Target, virginiamycin A acetyltransferase from bacteria (possibly one domain of it): MVGNDVWIGMDACIMPGVKIGDGAIIAAKSVVTKDVQPYTIVGGNPSKELKKRFSDNIITALLDVAWWEWDIEKISNHIDIIMNGDRAALLHMK

Starting design, an 89-residue minibinder: SNYLTLALVLGAERALRMLAFLKAVSANLNRRYAAAGSNAKVVVTAEPVDEDDDGRPRHLVSMSADTSGMSDEQIRELRKFMTRVREAV

This is the structural model for those sequences.
């Protein structure tokens, strides 16, 4: 299953049964053999974690607000908060 | 027919983050358009276009929609969103 806010690079191969967490980025030509944690960038064959997109507390806030479900007006007004991962601002946006 | 288009040239790391963001927004919009009975569809793509001064690839990240199937409100909302993305970059 592939979560929200996920980018899968060209020619990446995701093995059957693998779960891709919300916000994950899969580098091109990767072979993903294990579940990918939320907001984690993976790459290679077999794929390995390259980095997290944000700190753990910001990742938790992004998952809690689930901004990908907001109406477009709300998203439009909070793009910088979503893209930059401002935890305090995210917690007030429910 | 008329199109709304957002196009950004970004380095690889920023392009990946922007592409993921725009794909999530496009999925949200396309679900709402379908629920409203519209055939409108927002499409998000990325392709390499050149390199920065360090030889790292840059990508053209694009979001586009044919407005012919959209209501005036949907057009206004998408245009505002694209403007806000341009301002944030």
């Amino acid at each position: 299953m592939v979560g929200n806010d996920v980018w899968i690079g060209m020619d990446a191969c995701i093995m059957p049964g693998v779960k891709i967490g919300d916000g994950a980025i899969i580098a091109a030509k990767s072979v993903v053999t294990k579940d990918v944690q939320p907001y984690t960038i993976v790459g290679g064959n077999p794929s390995k974690e390259l980095k997290k997109r944000f700190s753990d507390n910001i990742i938790t806030a992004l998952l809690d607000v689930a901004w990908w479900e907001w109406d477009i007006e709300k998203i439009s007004n909070h793009i910088d908060i979503i893209m930059n991962g401002d935890r305090a601002a995210l917690l007030h946006m429910k | 027919s008329n199109y709304l288009t957002l196009a950004l040239v970004l380095g690889a790391e920023r392009a990946l983050r922007m592409l993921a963001f725009l794909k999530a927004v496009s999925a949200n919009l396309n679900r709402r358009y379908a629920a409203a009975g519209s055939n409108a569809k927002v499409v998000v793509t990325a392709e390499p276009v050149d390199e920065d001064d360090d030889g790292r690839p840059r990508h053209l990240v694009s979001m586009s929609a044919d407005t012919s199937g959209m209501s005036d409100e949907q057009i206004r909302e998408l245009r505002k969103f694209m403007t806000r993305v341009r301002e944030a970059v």

The binder's first and second helices face a site made of the target's helical residues between W67 and N84 and nearby loop residues, including D5, W7 and I25. All structures and changes in binding below are computed; none is measured. Each trial mutates the parent sequence, the best design so far.

## Trial 1

Is binding impaired by R17D and N28Y?

Result: Yes, it is predicted to be impaired, and the parent stays. In the binder's first helix, R17 only grazes target R53 and M83, while N28 hydrogen-bonds to the backbone of target W68 and W70. A bulky tyrosine may not reproduce those bonds, but the variant cannot be placed reliably enough to tell.

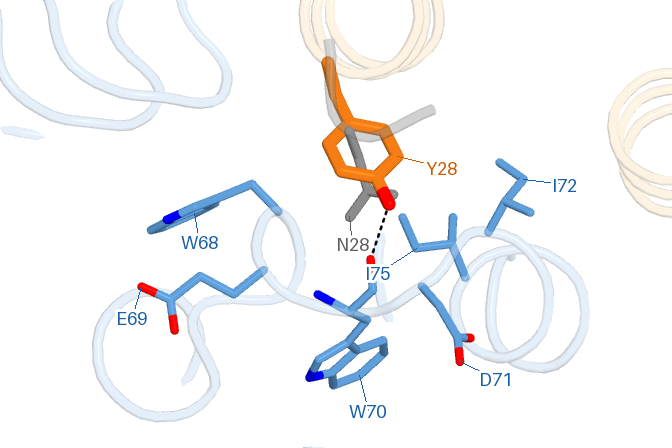
N28Y near target W68, W70 and I72, with the old side chain gray, the new one orange and target residues blue. Dashes in these pictures mark polar contacts in a single prediction; the description keeps to bonds found in a majority of the models.

## Trial 2

Suppose someone swaps in R84F. Would that be an upgrade?

Result: No, a predicted downgrade. Binder R84, in the second helix, rests against target S76 and hydrogen-bonds to N77. Phenylalanine cannot make that bond, a plausible cost, though its own placement is uncertain.

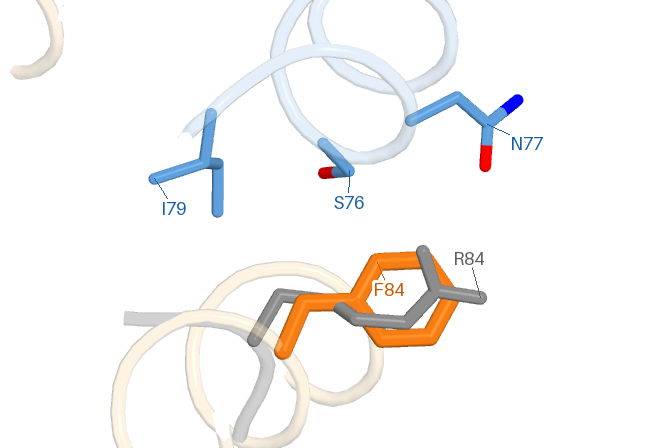
R84F beside target S76, N77 and I79.

## Trial 3

How do R31E, R32A and R84H change affinity?

Result: They probably lower it greatly, and no dependable pose emerges. Binder R31 only brushes target W68, but R32 hydrogen-bonds to the backbone of target E69, and R84 to target N77. Shorter side chains may lose both bonds; the blame cannot be divided.

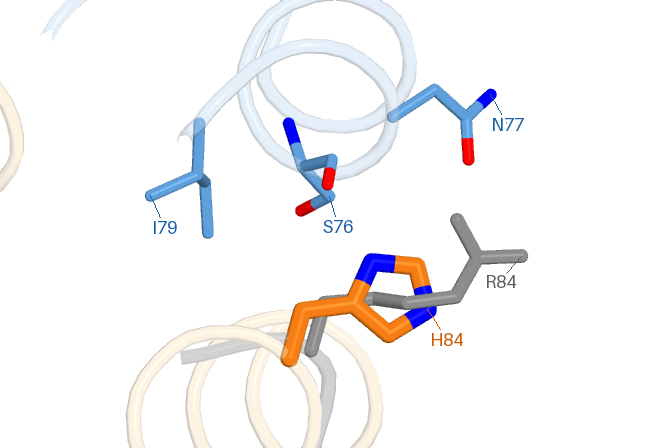
R84H with target S76, N77 and I79.

## Trial 4

What do L19R, L29M and R32S do to binding?

Result: They are predicted to impair it. In the first helix, binder L19 lies against target W7, L29 meets target I72, and R32 bonds to the target backbone. Charge beside tryptophan or serine's short reach could hurt, but the new contacts are unresolved.

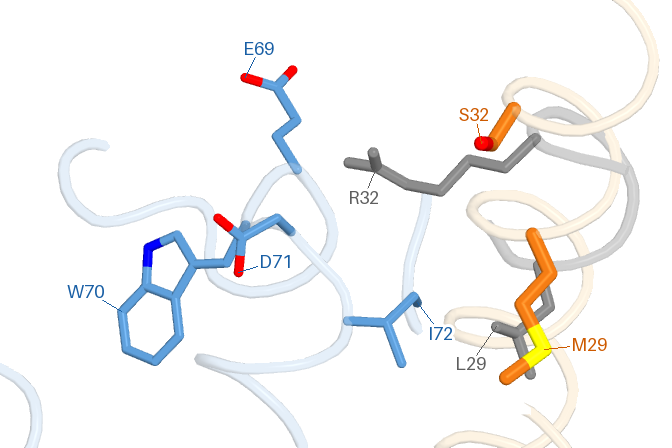
R32S and L29M near target E69, D71 and I72.

## Trial 5

Does F81S improve complementarity with the target?

Result: No, modelled binding worsens sharply. From the second helix, binder F81 covers target I72, I75, S76 and I79. A small, polar serine would presumably leave this largely hydrophobic patch unfilled, and the variant finds no reliable pose.

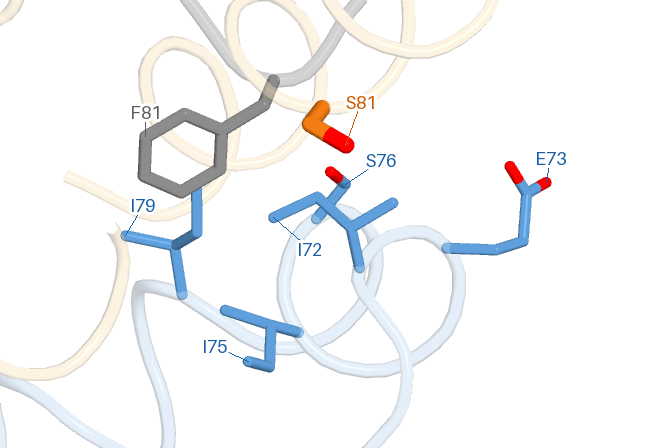
F81S laid onto the earlier design's pose, with target I72, I75, S76 and I79.

## Trial 6

Is binding impaired by L29N?

Result: Yes, the prediction is weaker binding. Binder L29 sits against target I72, a pairing of hydrocarbon side chains. Asparagine's polar amide is likely a poorer partner, although its position is unclear.

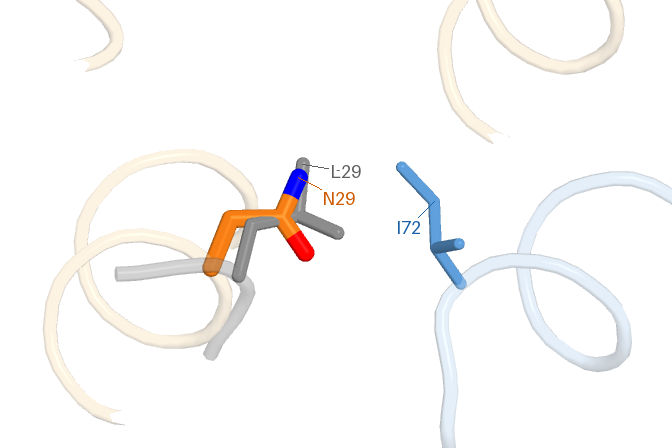
L29N next to target I72.

## Trial 7

Would swapping in R17M be an upgrade?

Result: No, the prediction is more of a wash, so the parent stays. Binder M17 settles against target I25 and R53, where arginine only skims R53 and M83. Closer contact does not always bring a gain.

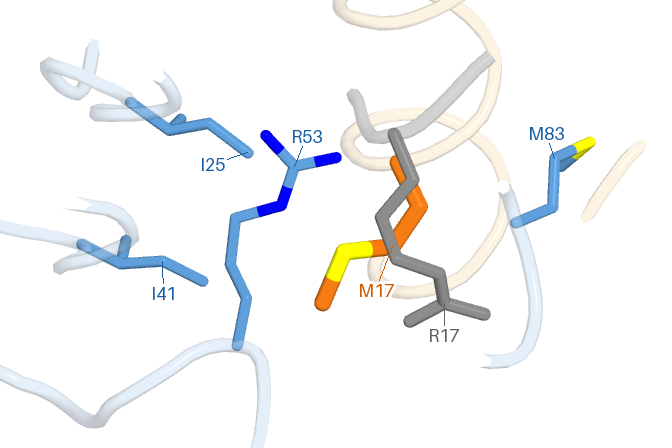
R17M among target I25, R53 and M83.

## Trial 8

How do L19A and E77Q change affinity?

Result: They probably raise it, and this becomes the parent sequence. Binder A19 still touches target W7, and A46, on the binder's second strand, now joins it. In the second helix, Q77 keeps glutamate's contact with target I72 without the charge. Alanine may let W7 nestle closer, but either mutation could be responsible.

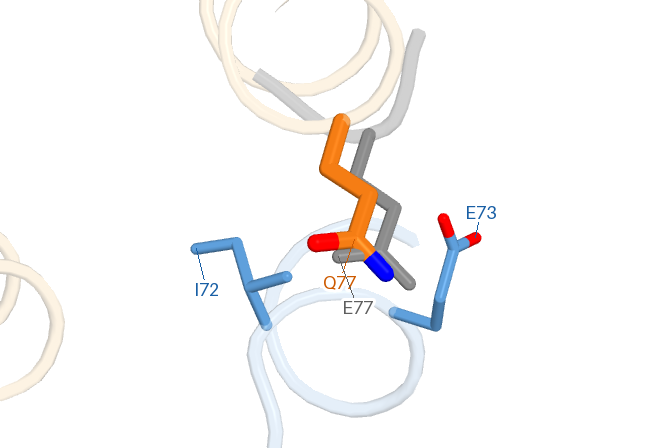
E77Q beside target I72 and E73.

## Trial 9

What do R17K, F21Y and L29H do to binding?

Result: They severely impair predicted binding, leaving no trustworthy pose. Binder R17 is peripheral, but F21 reaches from the first helix into target W67, I75, I79, I82 and M83, and L29 meets target I72. Polar groups in these greasy surroundings may be costly, though no mutation is isolated.

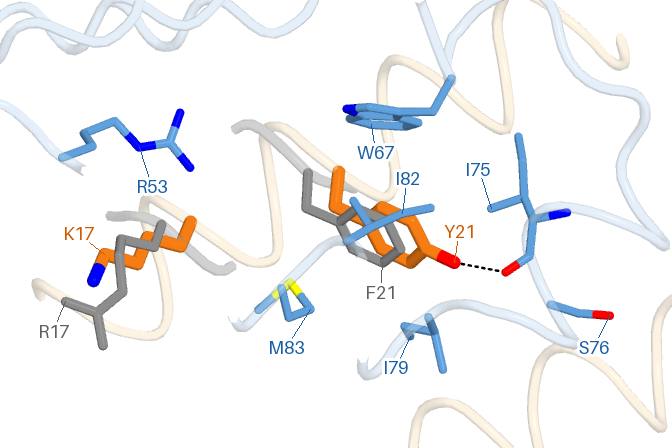
F21Y and R17K with target R53, W67, I75, I79, I82 and M83.

## Trial 10

Do N28D, Q77F and F81T improve complementarity?

Result: No, computed binding is far worse, and the pose is uncertain. Aspartate lacks the amide hydrogens that binder N28 can offer the target backbone. Q77F adds bulk beside target I72, and F81T removes the ring covering it. Any of these could contribute.

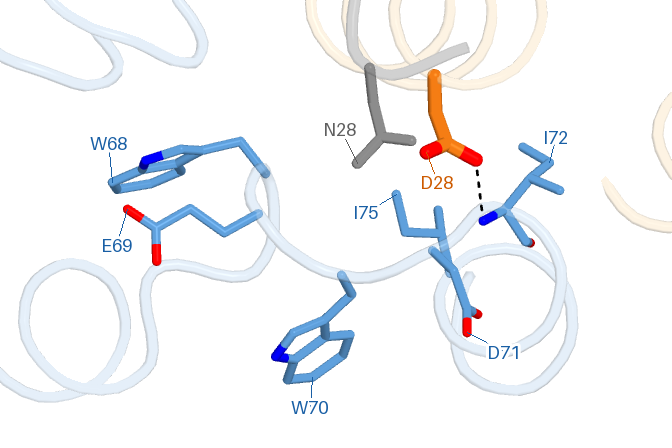
N28D near target W68, E69 and W70.

## Trial 11

Is binding impaired by A20V, V44M and R76Y?

Result: Yes, it is expected to be impaired. Binder V20, in the first helix, extends alanine's contact with target W7 to D5 and I25, and M44, on the second strand, presses on W7. However, binder A46 loses W7, and the salt bridges from binder R76 to target E73 and binder E13 to target K51 disappear. These losses may outweigh the added packing.

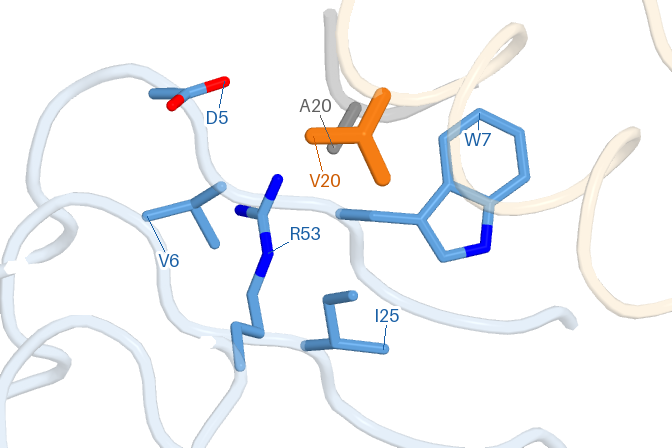
A20V with target D5, W7 and I25.

## Trial 12

Suppose S26A is swapped in. Is that an upgrade?

Result: No, it is a predicted downgrade. Neither side chain at this first-helix position steadily touches the target, so the contacts do not explain it.

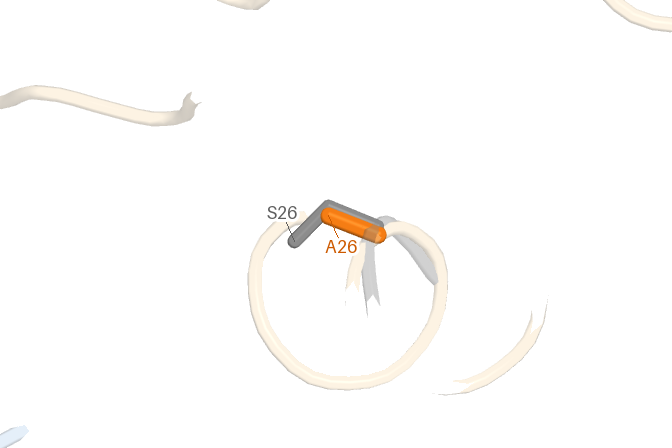
S26A, with no target residue close enough to draw.

## Trial 13

How do R17S and A19L change affinity?

Result: They probably lower it. Binder S17, like arginine, only grazes target I25 and R53. Restoring L19 keeps its contact with target W7 but displaces that of binder A46. This mirrors trial 8 and hints that position 19 should be small, though R17S may contribute.

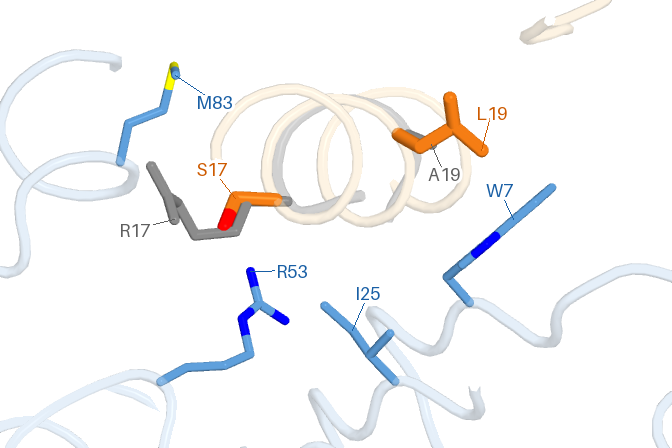
R17S and A19L with target W7, I25 and R53.

## Trial 14

What does A88Y do to binding?

Result: It enhances predicted binding and is carried forward. At the end of the second helix, binder A88 scarcely reaches target I79. Tyrosine lies across target I79, D80 and M83 and hydrogen-bonds to N84. A broad ring with a polar tip seems to suit this mixed surface, even though binder M18 loses target M83.

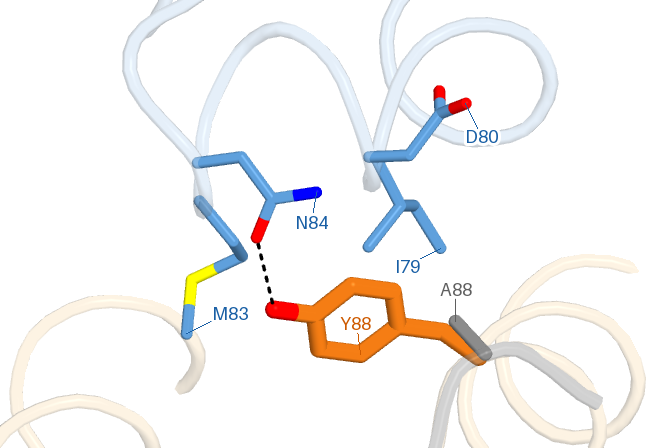
A88Y with target I79, D80, M83 and N84.

## Trial 15

Do R17P, D72P and K80Y improve complementarity?

Result: Yes, modelled binding improves, and all three enter the parent sequence. Binder P17 rests on target I25, while position 72, in the second helix, still has no steady target contact. Binder Y80 trades lysine's salt bridge with target E73 for packing on S76 and a hydrogen bond to N77. Binder L16 gains target W7, while binder V25 and F81 lose target W67 and I75, respectively. No single mutation can take the credit.

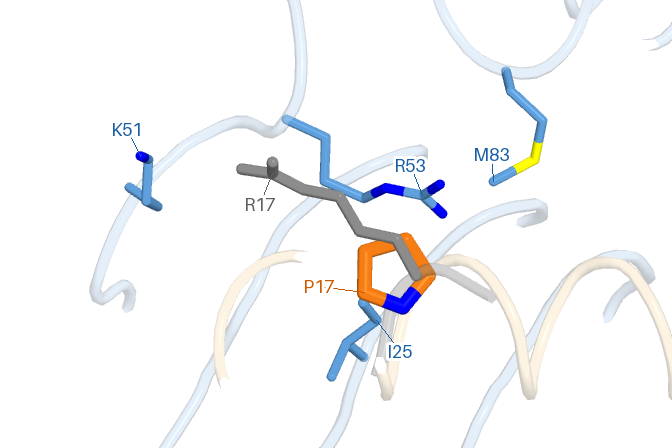
R17P near target I25, R53 and M83.

## Trial 16

Is binding impaired by A20R, A24M and F81Y?

Result: Yes, heavily so in the prediction. Binder R20 forms a salt bridge with target D5 but approaches the like-charged R53. Its helix neighbor M24 adds target N4 and W68 to alanine's contacts, and Y81 keeps phenylalanine's partners. Binder L16 and P17 lose target I25, and binder F21 loses its backbone hydrogen bond to target D5, suggesting that added bulk nudges the first helix away.

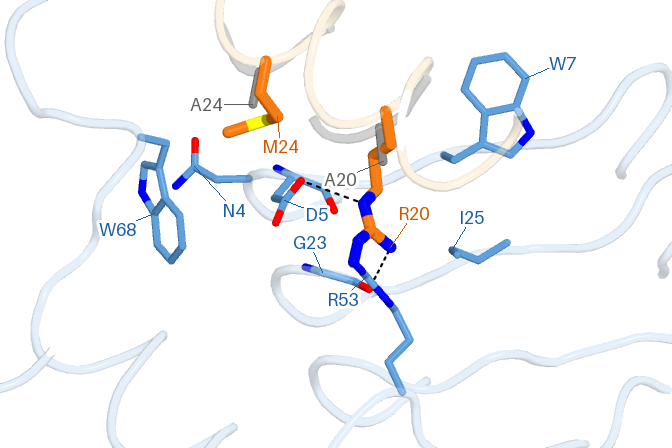
A20R and A24M with target N4, D5, W7, R53 and W68.

## Trial 17

Would A19R alone be an upgrade?

Result: No, a large predicted downgrade. Binder R19 still meets target W7, but binder L16, P17 and A20 lose target W7, I25 and V6, respectively. New bonds from binder R31 and R84 to the target backbone do not compensate. As leucine also hints, a long side chain here probably prevents a close fit.

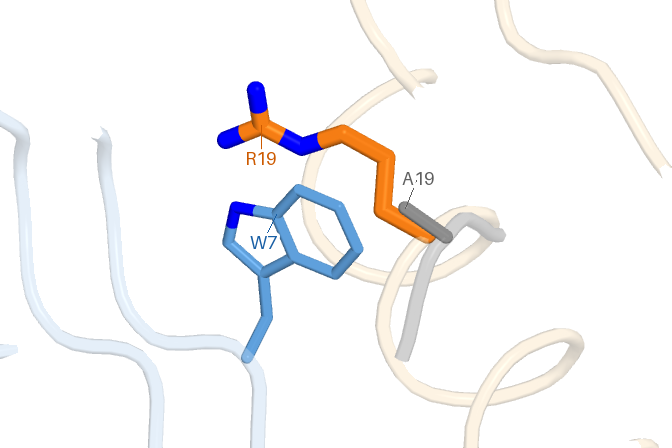
A19R against target W7.

## Trial 18

How do N28R, R84K and Y88L change affinity?

Result: They probably lower it a great deal, so the parent stays. Binder R28 gains a salt bridge to target E69 and bonds to the backbone of E69 and W70 instead of W68 and W70. Binder K84 and L88 keep their packing but lose the hydrogen bonds to target N77 and N84. Binder R32 also loses target E69, and binder R76 loses target E73. One new salt bridge apparently cannot offset these losses.

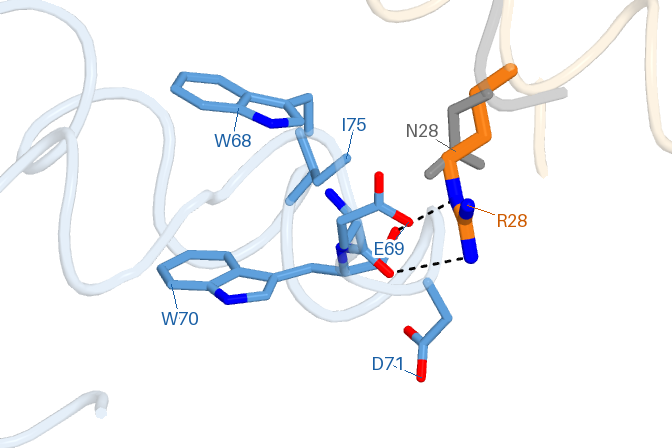
N28R with target W68, E69 and W70.

## What this target wants

The best design comes from trial 15 and carries R17P, L19A, D72P, E77Q, K80Y and A88Y. It is predicted to bind far better than the start, with a confidently modelled interface.

Final sequence: SNYLTLALVLGAERALPMAAFLKAVSANLNRRYAAAGSNAKVVVTAEPVDEDDDGRPRHLVSMSADTSGMSPEQIRQLRYFMTRVREYV

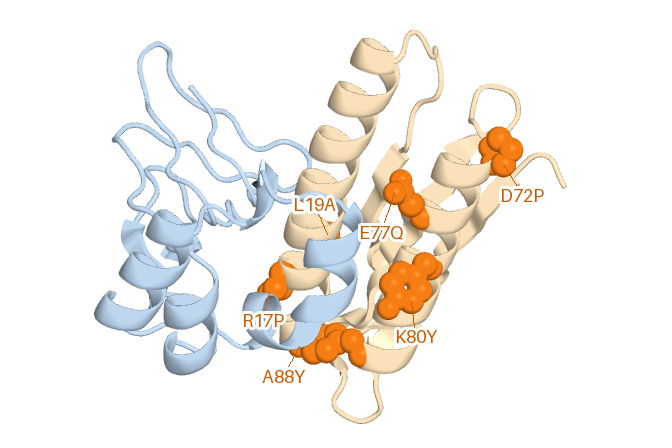
The final complex, target pale blue and binder pale orange, with side chains that differ from the start as orange spheres.

The predictions favor a hydrophobic center, with binder F21, V25, L29, F81 and V85 covering the target patch around W67, I72, I75 and I79. Near target W7 they favor small side chains, most clearly alanine at binder position 19 and more tentatively at 20 and 24.

Around that center, they favor hydrogen bonds from binder N28 and R32 to the target backbone, from R84 to target N77, and from Y88 to target N84. Binder Y80 and the salt bridge from binder R76 to target E73 fit this picture, though neither is tested alone.

They argue against polar replacements at binder positions 29 and 81, bulk at 19, and giving up established hydrogen bonds. Extra contacts seem worthwhile only when the surrounding fit largely survives.